User: Which surface does this antibody Fv cover on its target, a zinc ribbon domain-containing protein from Desulfobacterales?

Target: MEINFECKKCGSIFSSDVGIIKINEQTFRPDFEKPIICPECGIRTIDEVFLTELGQSQMTEATMDI

Starting Fv: VH: QVKLVESGGGVVQPGRSLRLSCEASGFTFSSYNMHWVRQAPGKGLEWVAVIRYDRGEKYYADSVKGRFTISRDNSKNTVFMQMDSLRAEDTAVYYCHRGRPLGRERLDYWGQGTLVTVSS VL: DIQMTQSPSTLSASVGDRVTITCRASQFPYIWLAWYQQKPGKAPKLLIYKVIMLYSGVPSRFSGSGSETHFTLTISSLQPDDVATYYCQESTSTSLTFGQGTKVEIK

The predicted pose of the binder on its target:
Amino acid sequence: MEINFECKKCGSIFSSDVGIIKINEQTFRPDFEKPIICPECGIRTIDEVFLTELGQSQMTEATMDI
Amino acid sequence: QVKLVESGGGVVQPGRSLRLSCEASGFTFSSYNMHWVRQAPGKGLEWVAVIRYDRGEKYYADSVKGRFTISRDNSKNTVFMQMDSLRAEDTAVYYCHRGRPLGRERLDYWGQGTLVTVSS
Amino acid sequence: DIQMTQSPSTLSASVGDRVTITCRASQFPYIWLAWYQQKPGKAPKLLIYKVIMLYSGVPSRFSGSGSETHFTLTISSLQPDDVATYYCQESTSTSLTFGQGTKVEIK
């Protein structure tokens, strides 16, 4: 699953294949199968990126199972 | 069809206690988190408490911690809230609400509420 | 502690106008943001969940958007039936938080 992000460190807007997205039932946080990779900064955590409006829509689509 | 009926509201003096009930039907009650949400007259919505479906874990808003206790009886499809040490600021319509269990909380069905008035 | 701030507090518009209500979260809620409509004397109704998902039976003139900490409810063409107070809401694994509400009126 490709998700669109903005890197908090460098400001790059990029898409990253995060694989399968699962919701941690204890924390409500998304867990990604594959790391988020900023083209400038390398591996980022979900807290080190912004989710763009496109990325928000992609995240919603990837978690459609309720 | 989903139905939630709150009861147990009334007029009480500060410092007194009241017990709210919410009877549920039309869904598998034991599979849902249950919430209480309140609304003071002319004010916005305020979340109060949740009891989770899976282990009965309970969480409270800071404004009611130590005074209110949420509970459930799955055999009667009923959620309760014991309200102790009531204060004037607890005056509100109290709604019960079901929530989805997998961290996808959305409050899709609401009852009509029950009015609690705390005054001298 | 998570806080939700809505703006404006009150909005007056004409029938047919595009109406925009914004909600700012103090922390990123991921996908756990919803919008509710409440008419006087009635319980709230769910409009939008997961930021953008239209709840069943809600008219298509309602839409949700936003990301991170800024979120928007839009009514593309305001109707008399849309006179109500609107609340945003976010959830965590242990709590819910509502915005203070936006009252929408017809001029």
């Amino acid at each position: 699953m490709e998700i669109n992000f903005e890197c908090k460190k460098c400001g790059s807007i990029f898409s990253s294949d995060v694989g399968i997205i699962k919701i941690n039932e204890q924390t409500f946080r998304p867990d990604f199968e594959k790391p988020i990779i900023c083209p400038e900064c390398g591996i980022r955590t979900i807290d080190e990126v912004f989710l763009t409006e496109l990325g928000q829509s992609q995240m919603t689509e990837a978690t459609m199972d309720i | 069809q989903v139905k939630l009926v709150e009861s147990g509201g009334g007029v009480v003096q500060p410092g007194r206690s009241l017990r709210l009930s919410c009877e549920a039907s039309g869904f598998t009650f034991s599979s849902y988190n249950m919430h209480w949400v309140r609304q003071a007259p002319g004010k916005g919505l305020e979340w109060v408490a949740v009891i989770r479906y899976d282990r009965g874990e309970k969480y409270y808003a800071d404004s009611v911690k130590g005074r209110f206790t949420i509970s459930r009886d799955n055999s009667k499809n009923t959620v309760f809230m014991q309200m102790d040490s009531l204060r004037a600021e607890d005056t509100a319509v109290y709604y019960c609400h079901r929530g989805r269990p997998l961290g996808r909380e959305r409050l899709d069905y609401w009852g009509q509420g029950t009015l609690v008035t705390v005054s001298s | 502690d998570i806080q939700m701030t809505q703006s404006p507090s009150t909005l007056s518009a004409s029938v047919g106008d595009r109406v925009t209500i914004t909600c700012r979260a103090s922390q990123f809620p991921y996908i756990w943001l919803a919008w509710y409509q409440q008419k006087p004397g009635k319980a709230p109704k769910l409009l939008i969940y997961k930021v953008i998902m239209l709840y069943s039976g809600v008219p298509s003139r309602f839409s949700g958007s936003g990301s991170e900490t800024h979120f928007t409810l839009t009514i593309s063409s305001l109707q008399p039936d849309d006179v109500a107070t609107y609340y945003c809401q976010e959830s965590t694994s242990t709590s819910l938080t509502f915005g203070q509400g936006t009252k929408v009126e017809i001029k």

Expert: It covers a patch of strands, loops and helices that mixes hydrophobic side chains, charged groups and exposed backbone. VL makes most of the contacts. All structures and outcomes here are computed predictions, unverified by measurement. Residues are numbered sequentially along each chain, not by an antibody scheme.

User: The first trial swaps VL Ser93 to Leu. What happens?

Expert: The serine, in CDR-L3, hydrogen-bonds to the backbone of target Gln26 and touches Thr27 and Phe28. Predicted binding is essentially unchanged, so the starting design remains the incumbent, the best so far. Leucine rests against target Gln26 and Phe28, and VH Arg106 gains a bond to the backbone of target Ile66. These gains may offset the lost serine bond.

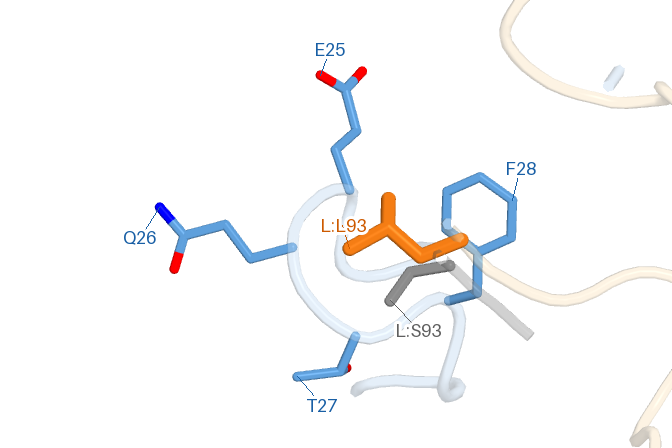
VL Ser93 to Leu, with the old side chain gray, the new one orange, and target Gln26, Thr27 and Phe28 blue. Dashes in these pictures mark polar contacts in a single prediction; the description keeps to bonds found in a majority of the models.

User: What about VL Tyr30 to Val?

Expert: This CDR-L1 tyrosine lies against target Arg29, Pro30 and Ile46, hydrogen-bonds to Arg29, and bonds through its backbone to Gln56. The swap is predicted to impair binding. No reliable pose emerges, but valine is plausibly too short to replace the ring.

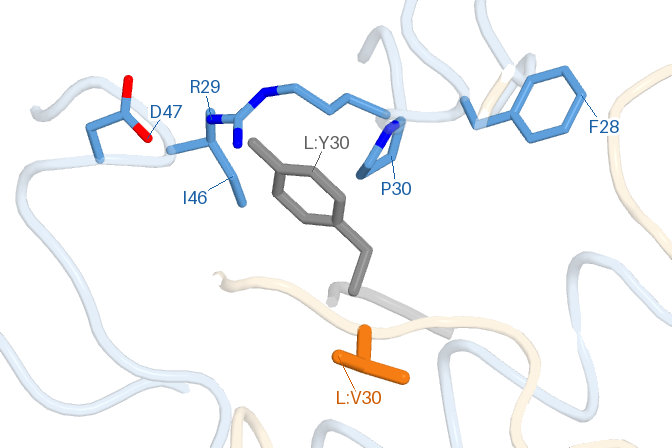
VL Tyr30 to Val, near target Arg29, Pro30 and Ile46.

User: And VL Ile31 to Tyr?

Expert: The isoleucine, also in CDR-L1, touches target Met59. Predicted binding is reduced. The Fv cannot be placed with confidence, so crowding by the larger ring is only a guess.

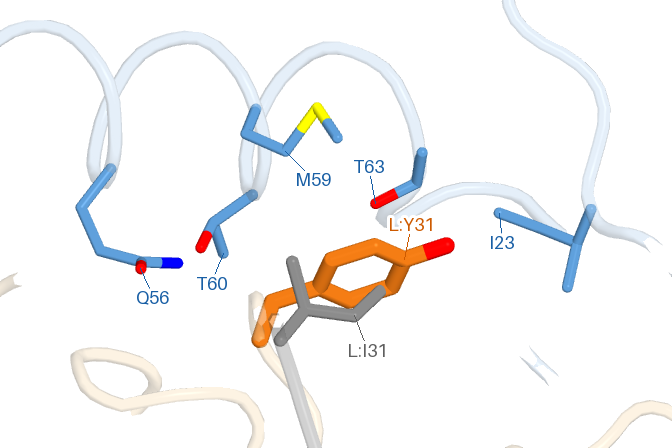
VL Ile31 to Tyr, beside target Ile23, Met59 and Thr63.

User: What does VL Phe28 to Arg do?

Expert: This CDR-L1 phenylalanine leans on target Leu51. Predicted affinity increases, and the variant becomes the incumbent. Arginine forms a salt bridge with target Asp47 and hydrogen-bonds to the backbone of Ile46 and Val49. Its long, positive side chain seems to suit these oxygen atoms well enough to outweigh the like charge of target Lys8 nearby. VH Arg106 and VL Trp32 also gain contacts with target Ile66.

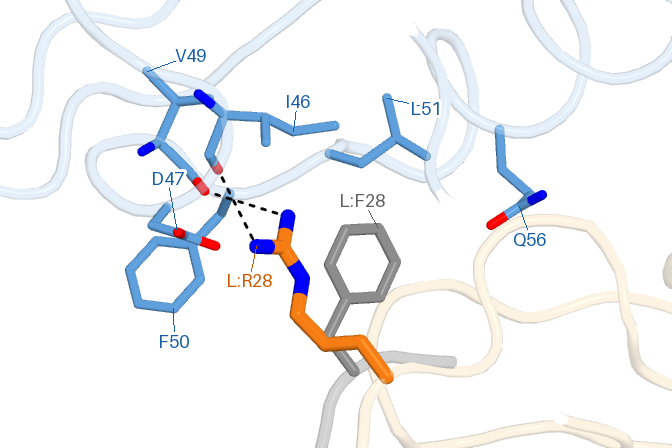
VL Phe28 to Arg, with target Ile46, Asp47, Val49 and Leu51.

User: How about VL Tyr30 to Lys together with VL Ile31 to Val?

Expert: The tyrosine sits against target Arg29, Pro30 and Ile46, and the isoleucine against Met59. The modelled interaction gets weaker. The Fv docks differently, with the lysine on target Glu25 and the valine on Ile23, Glu25 and Phe28. Losing the ring may unseat the loop, though neither swap can be blamed alone.

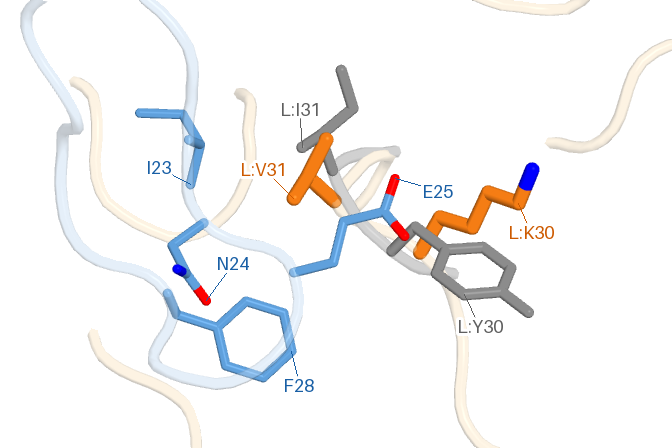
VL Tyr30 to Lys and Ile31 to Val, with the old binder overlaid on the new pose, near target Ile23, Glu25 and Phe28.

User: What happens with VL Trp32 to Tyr?

Expert: The CDR-L1 tryptophan contacts target Ile23, Phe28 and Ile66, and hydrogen-bonds to the backbone of that phenylalanine. The predicted effect is negative. Tyrosine still touches target Ile23 and Phe28 but loses the bond and the Ile66 contact. VH Leu102, VH Arg106 and VL Lys50 also let go of Ile66. The indole probably supplies both breadth and a well-placed hydrogen-bond donor.

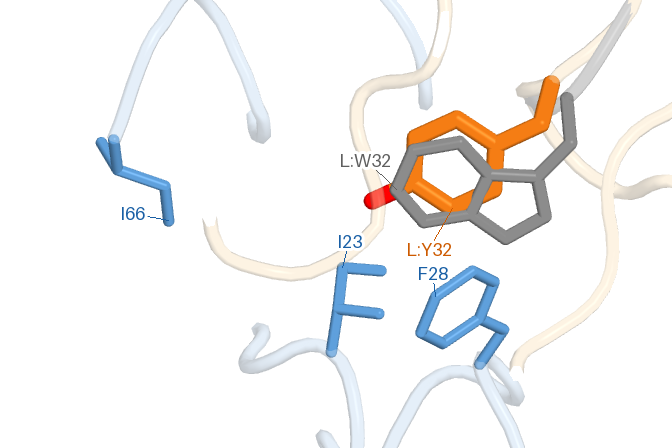
VL Trp32 to Tyr, among target Ile23, Phe28 and Ile66.

User: And VL Tyr30 to Phe?

Expert: The tyrosine hydrogen-bonds to target Arg29 while its ring covers Arg29, Pro30 and Ile46. Predicted binding is improved, making this the incumbent. Phenylalanine keeps the packing and the backbone bond to target Gln56, giving up only the bond to Arg29. The ring appears to be what matters, and the hydroxyl may cost more to strip of water than its bond repays.

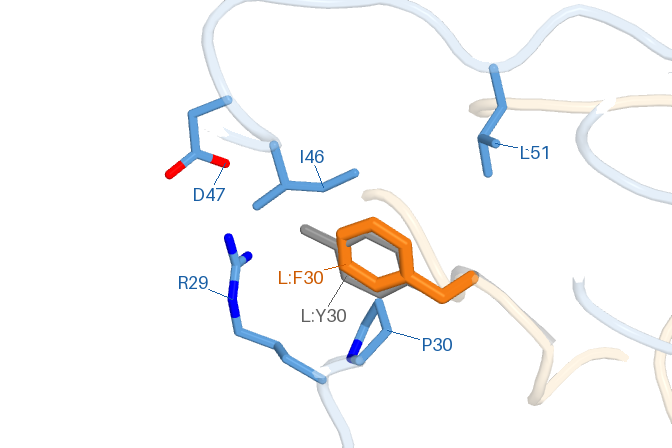
VL Tyr30 to Phe, near target Arg29, Pro30 and Ile46.

User: What about VL Ile52 to Leu?

Expert: This CDR-L2 isoleucine rests on Ser57 and Thr60 in a target helix. Predicted affinity stays about level, and the incumbent stands. Leucine touches the same pair, suggesting that a similar aliphatic group serves, although VL Lys50 loses its bond to the backbone of target Ile66.

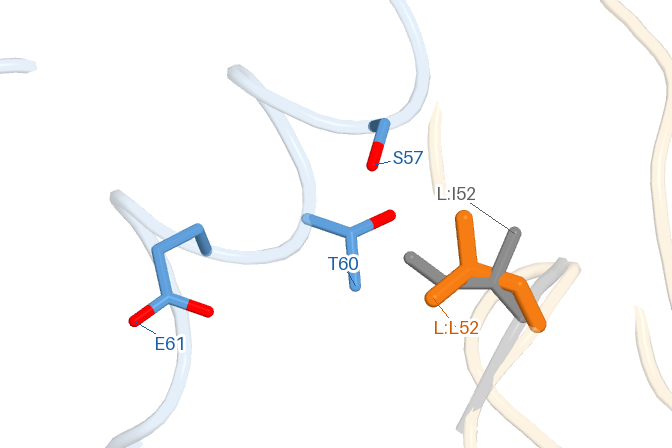
VL Ile52 to Leu, beside target Ser57, Thr60 and Glu61.

User: How does VL Ser93 to Asp fare?

Expert: In the incumbent, the serine bonds to the backbone of target Gln26 and touches Phe28. The predicted effect is neutral, so serine stays. Aspartate lacks that bond but contacts target Thr27 and Phe28, again suggesting that the bond is dispensable.

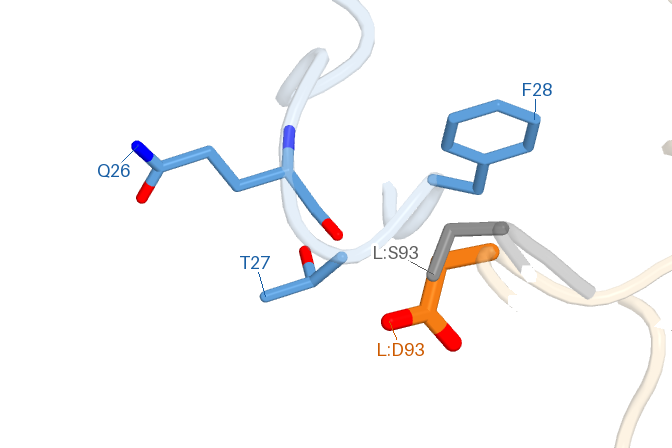
VL Ser93 to Asp, with target Gln26, Thr27 and Phe28.

User: What does VL Ile31 to Tyr do in the present incumbent?

Expert: Here the isoleucine touches target Ile23, Met59 and Thr63. Predicted affinity decreases sharply. Tyrosine keeps those neighbours and adds target Thr60, but the backbone of VL Lys50 loses its hydrogen bond to that threonine. The bulky ring may wedge the neighbouring loop away from the helix.

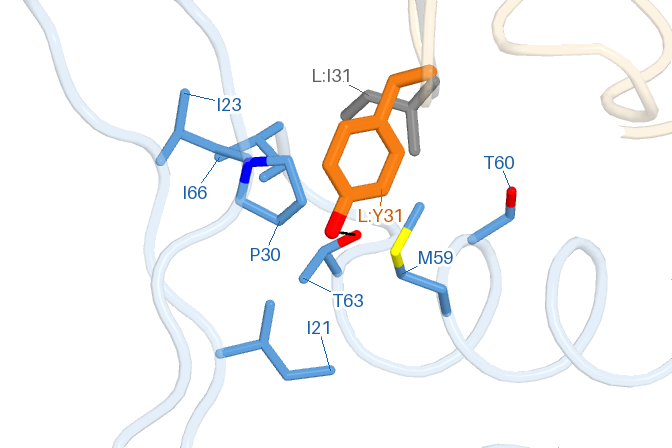
VL Ile31 to Tyr, among target Ile23, Met59, Thr60 and Thr63.

User: This trial pairs VH Gly99 to Thr with VL Ser93 to Pro. What follows?

Expert: The glycine, in CDR-H3, has no consistent target contact, while the serine meets the target's Gln26 backbone and Phe28. The modelled interaction gets stronger, and both swaps enter the incumbent. Proline lies along target Gln26, Thr27 and Phe28, whereas the new threonine finds no lasting partner on the target. Either swap might stiffen its loop in a useful shape, but their contributions cannot be separated.

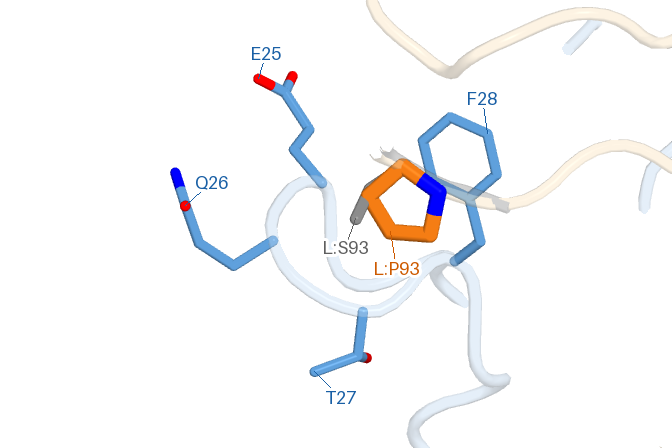
VL Ser93 to Pro, beside target Gln26, Thr27 and Phe28.

User: And VL Arg28 to Leu?

Expert: The arginine pairs with target Asp47 and bonds to the Ile46 and Val49 backbone, close to the positive Lys8 and Arg29. Predicted binding is greatly reduced. Leucine makes no stable target contact, and VL Ile31 loses touch with target Ile23. The likely cause is that a hydrocarbon can replace neither the salt bridge nor the hydrogen bonds.

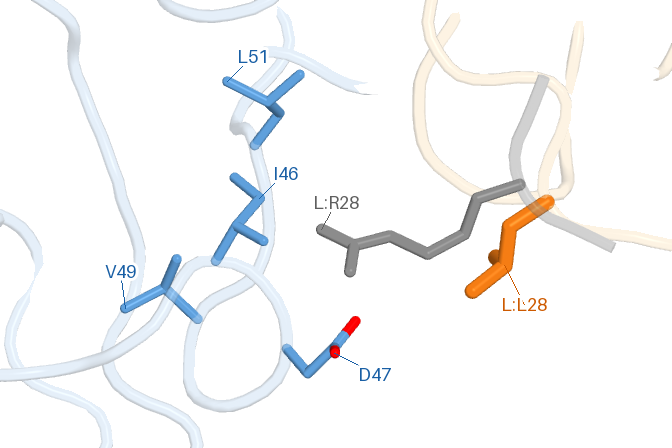
VL Arg28 to Leu, near target Ile46, Asp47 and Val49.

User: What about VL Ile52 to Pro?

Expert: The isoleucine covers target Ser57 and Thr60. This swap is predicted to impair binding severely, and it leaves no dependable pose to inspect. Since leucine is tolerated, proline's constrained backbone and missing amide hydrogen may distort CDR-L2.

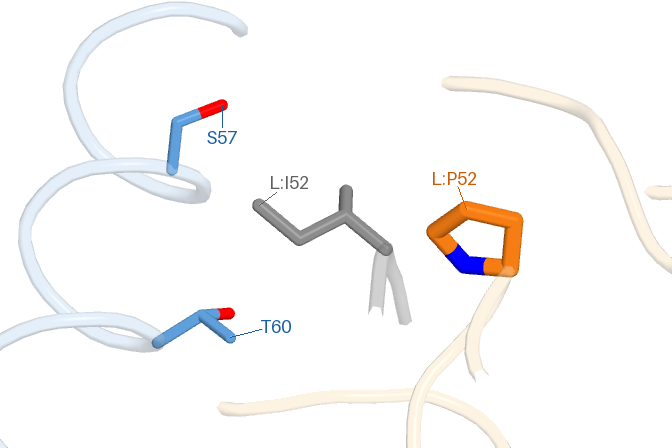
VL Ile52 to Pro, with target Ser57 and Thr60.

User: How does VL Ile31 to Phe compare?

Expert: The isoleucine now touches target Ile23 and Met59. Predicted affinity decreases. Phenylalanine keeps both and adds target Pro30 and Thr63, so the contacts alone do not explain the result. Taken with the tyrosine trials, it suggests a space too tight for an aromatic ring.

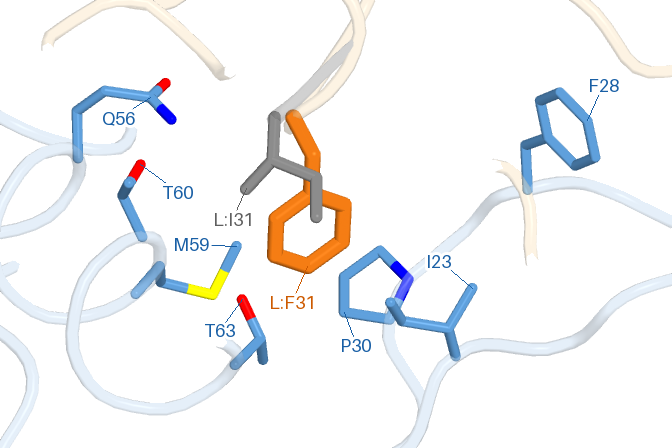
VL Ile31 to Phe, among target Ile23, Pro30, Met59 and Thr63.

User: What about VL Lys50 to His with VL Pro93 to Gln?

Expert: The CDR-L2 lysine lies against target Thr60, bonds to it through its own backbone, and hydrogen-bonds to the backbone of Thr63, Met64 and Ile66. The proline spans target Gln26 to Phe28. The predicted effect is strongly negative. Histidine only grazes the lysine's partners and glutamine misses target Thr27, though VL Phe30 gains contact with target Met59. Losing the lysine's bonds is a plausible cause, but neither swap is tested alone.

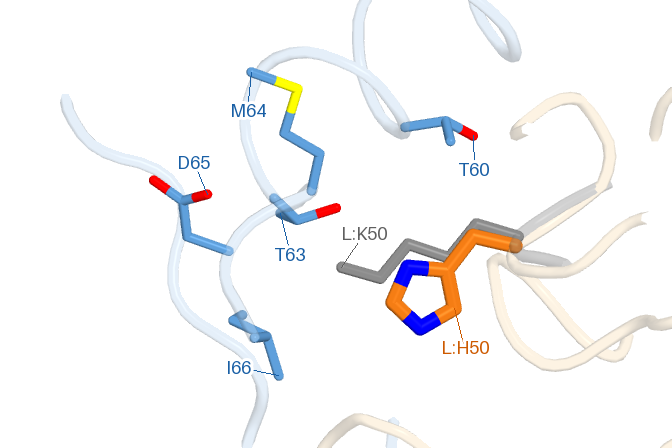
VL Lys50 to His, near target Thr60, Thr63, Met64 and Ile66.

User: And VL Arg28 to Phe?

Expert: The arginine holds target Asp47 and the backbone of Ile46 and Val49. With the starting residue restored, the modelled interaction gets much weaker. Phenylalanine touches only target Leu51. VL Phe30 trades target Arg29 and Ile46 for Ile23 and Met59, while VL Ile31 loses target Ile23. The arginine therefore seems to position the surrounding loop as well.

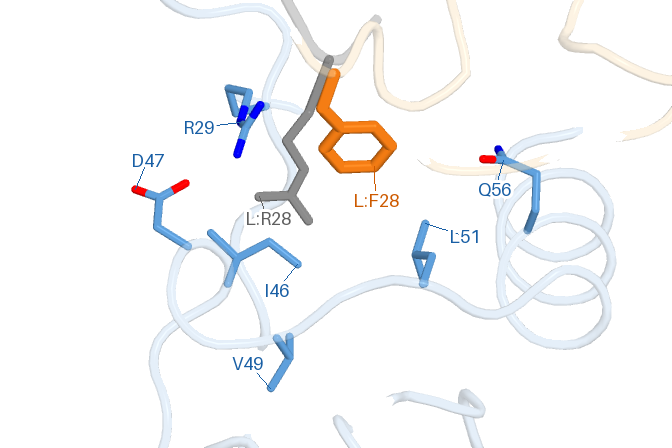
VL Arg28 to Phe, with target Ile46, Asp47, Val49 and Leu51.

User: What does VH Leu102 to Met do?

Expert: This CDR-H3 leucine contacts target Glu25 and Ile66. Predicted binding is about unchanged, so the incumbent keeps leucine. Methionine retains target Glu25 and exchanges Ile66 for Ile23 and Phe28, apparently an even trade of hydrophobic contacts.

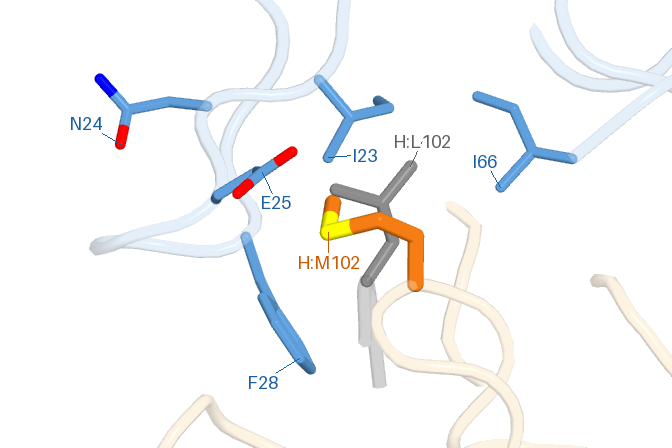
VH Leu102 to Met, among target Ile23, Glu25, Phe28 and Ile66.

User: And VL Pro93 to Trp?

Expert: The proline sits along target Gln26, Thr27 and Phe28. The swap is predicted to impair binding. Tryptophan reaches Gln26 and Phe28 but not Thr27. It may be too large to settle here, or the loop may miss proline's rigidity.

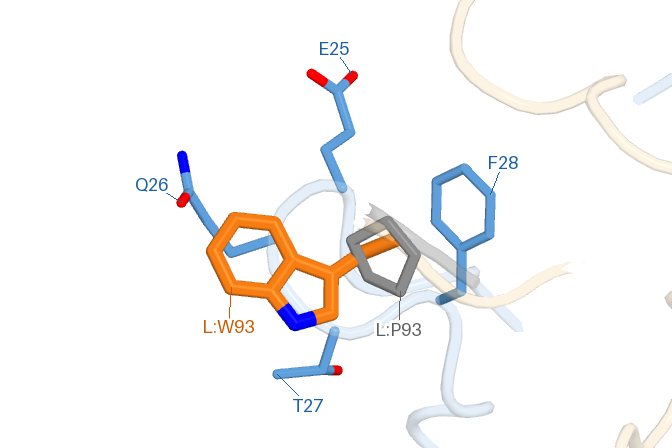
VL Pro93 to Trp, beside target Gln26, Thr27 and Phe28.

User: Which design is best overall?

Expert: It is the incumbent carrying VH Gly99 to Thr, VL Phe28 to Arg, VL Tyr30 to Phe and VL Ser93 to Pro. Its predicted binding is greatly improved over the start, and its interface is modelled with confidence.

Final Fv: VH: QVKLVESGGGVVQPGRSLRLSCEASGFTFSSYNMHWVRQAPGKGLEWVAVIRYDRGEKYYADSVKGRFTISRDNSKNTVFMQMDSLRAEDTAVYYCHRTRPLGRERLDYWGQGTLVTVSS VL: DIQMTQSPSTLSASVGDRVTITCRASQRPFIWLAWYQQKPGKAPKLLIYKVIMLYSGVPSRFSGSGSETHFTLTISSLQPDDVATYYCQESTPTSLTFGQGTKVEIK

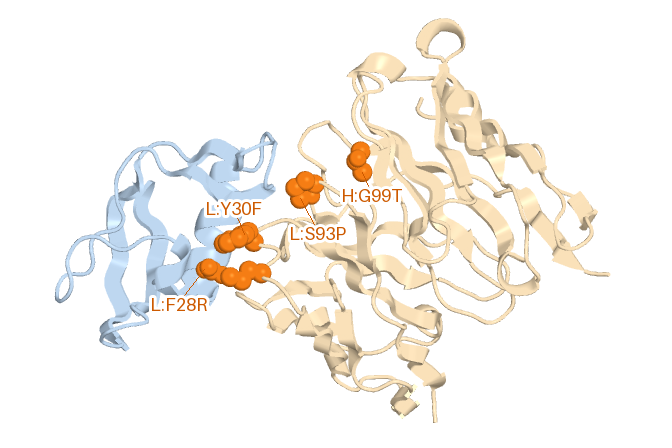
The whole final complex, with the target pale blue, the binder pale orange, and side chains that differ from the start as orange spheres.

User: So what does this target want from a binder?

Expert: The predictions favor an interface built around CDR-L1. VL Arg28 supplies a positive charge for target Asp47 and donors for the nearby backbone. VL Phe30 lays a nonpolar ring on target Arg29, Pro30 and Ile46. VL Ile31 fits a compact aliphatic group against target Ile23 and Met59, and VL Trp32 both covers and hydrogen-bonds to target Phe28.

Elsewhere they favor an aliphatic residue at VL position 52 and, less certainly, VL Lys50 reaching the target's C-terminal backbone. VL Pro93 and VH Thr99 are supported as a pair, while VH position 102 accepts leucine or methionine.

In VL, the predictions argue against hydrophobic replacements at 28, losing the ring at 30, adding a ring at 31, shrinking the ring at 32, proline at 52 and tryptophan at 93. Touching more of this target does not by itself raise predicted affinity, which seems to depend on matching each side chain's size and polarity to its site.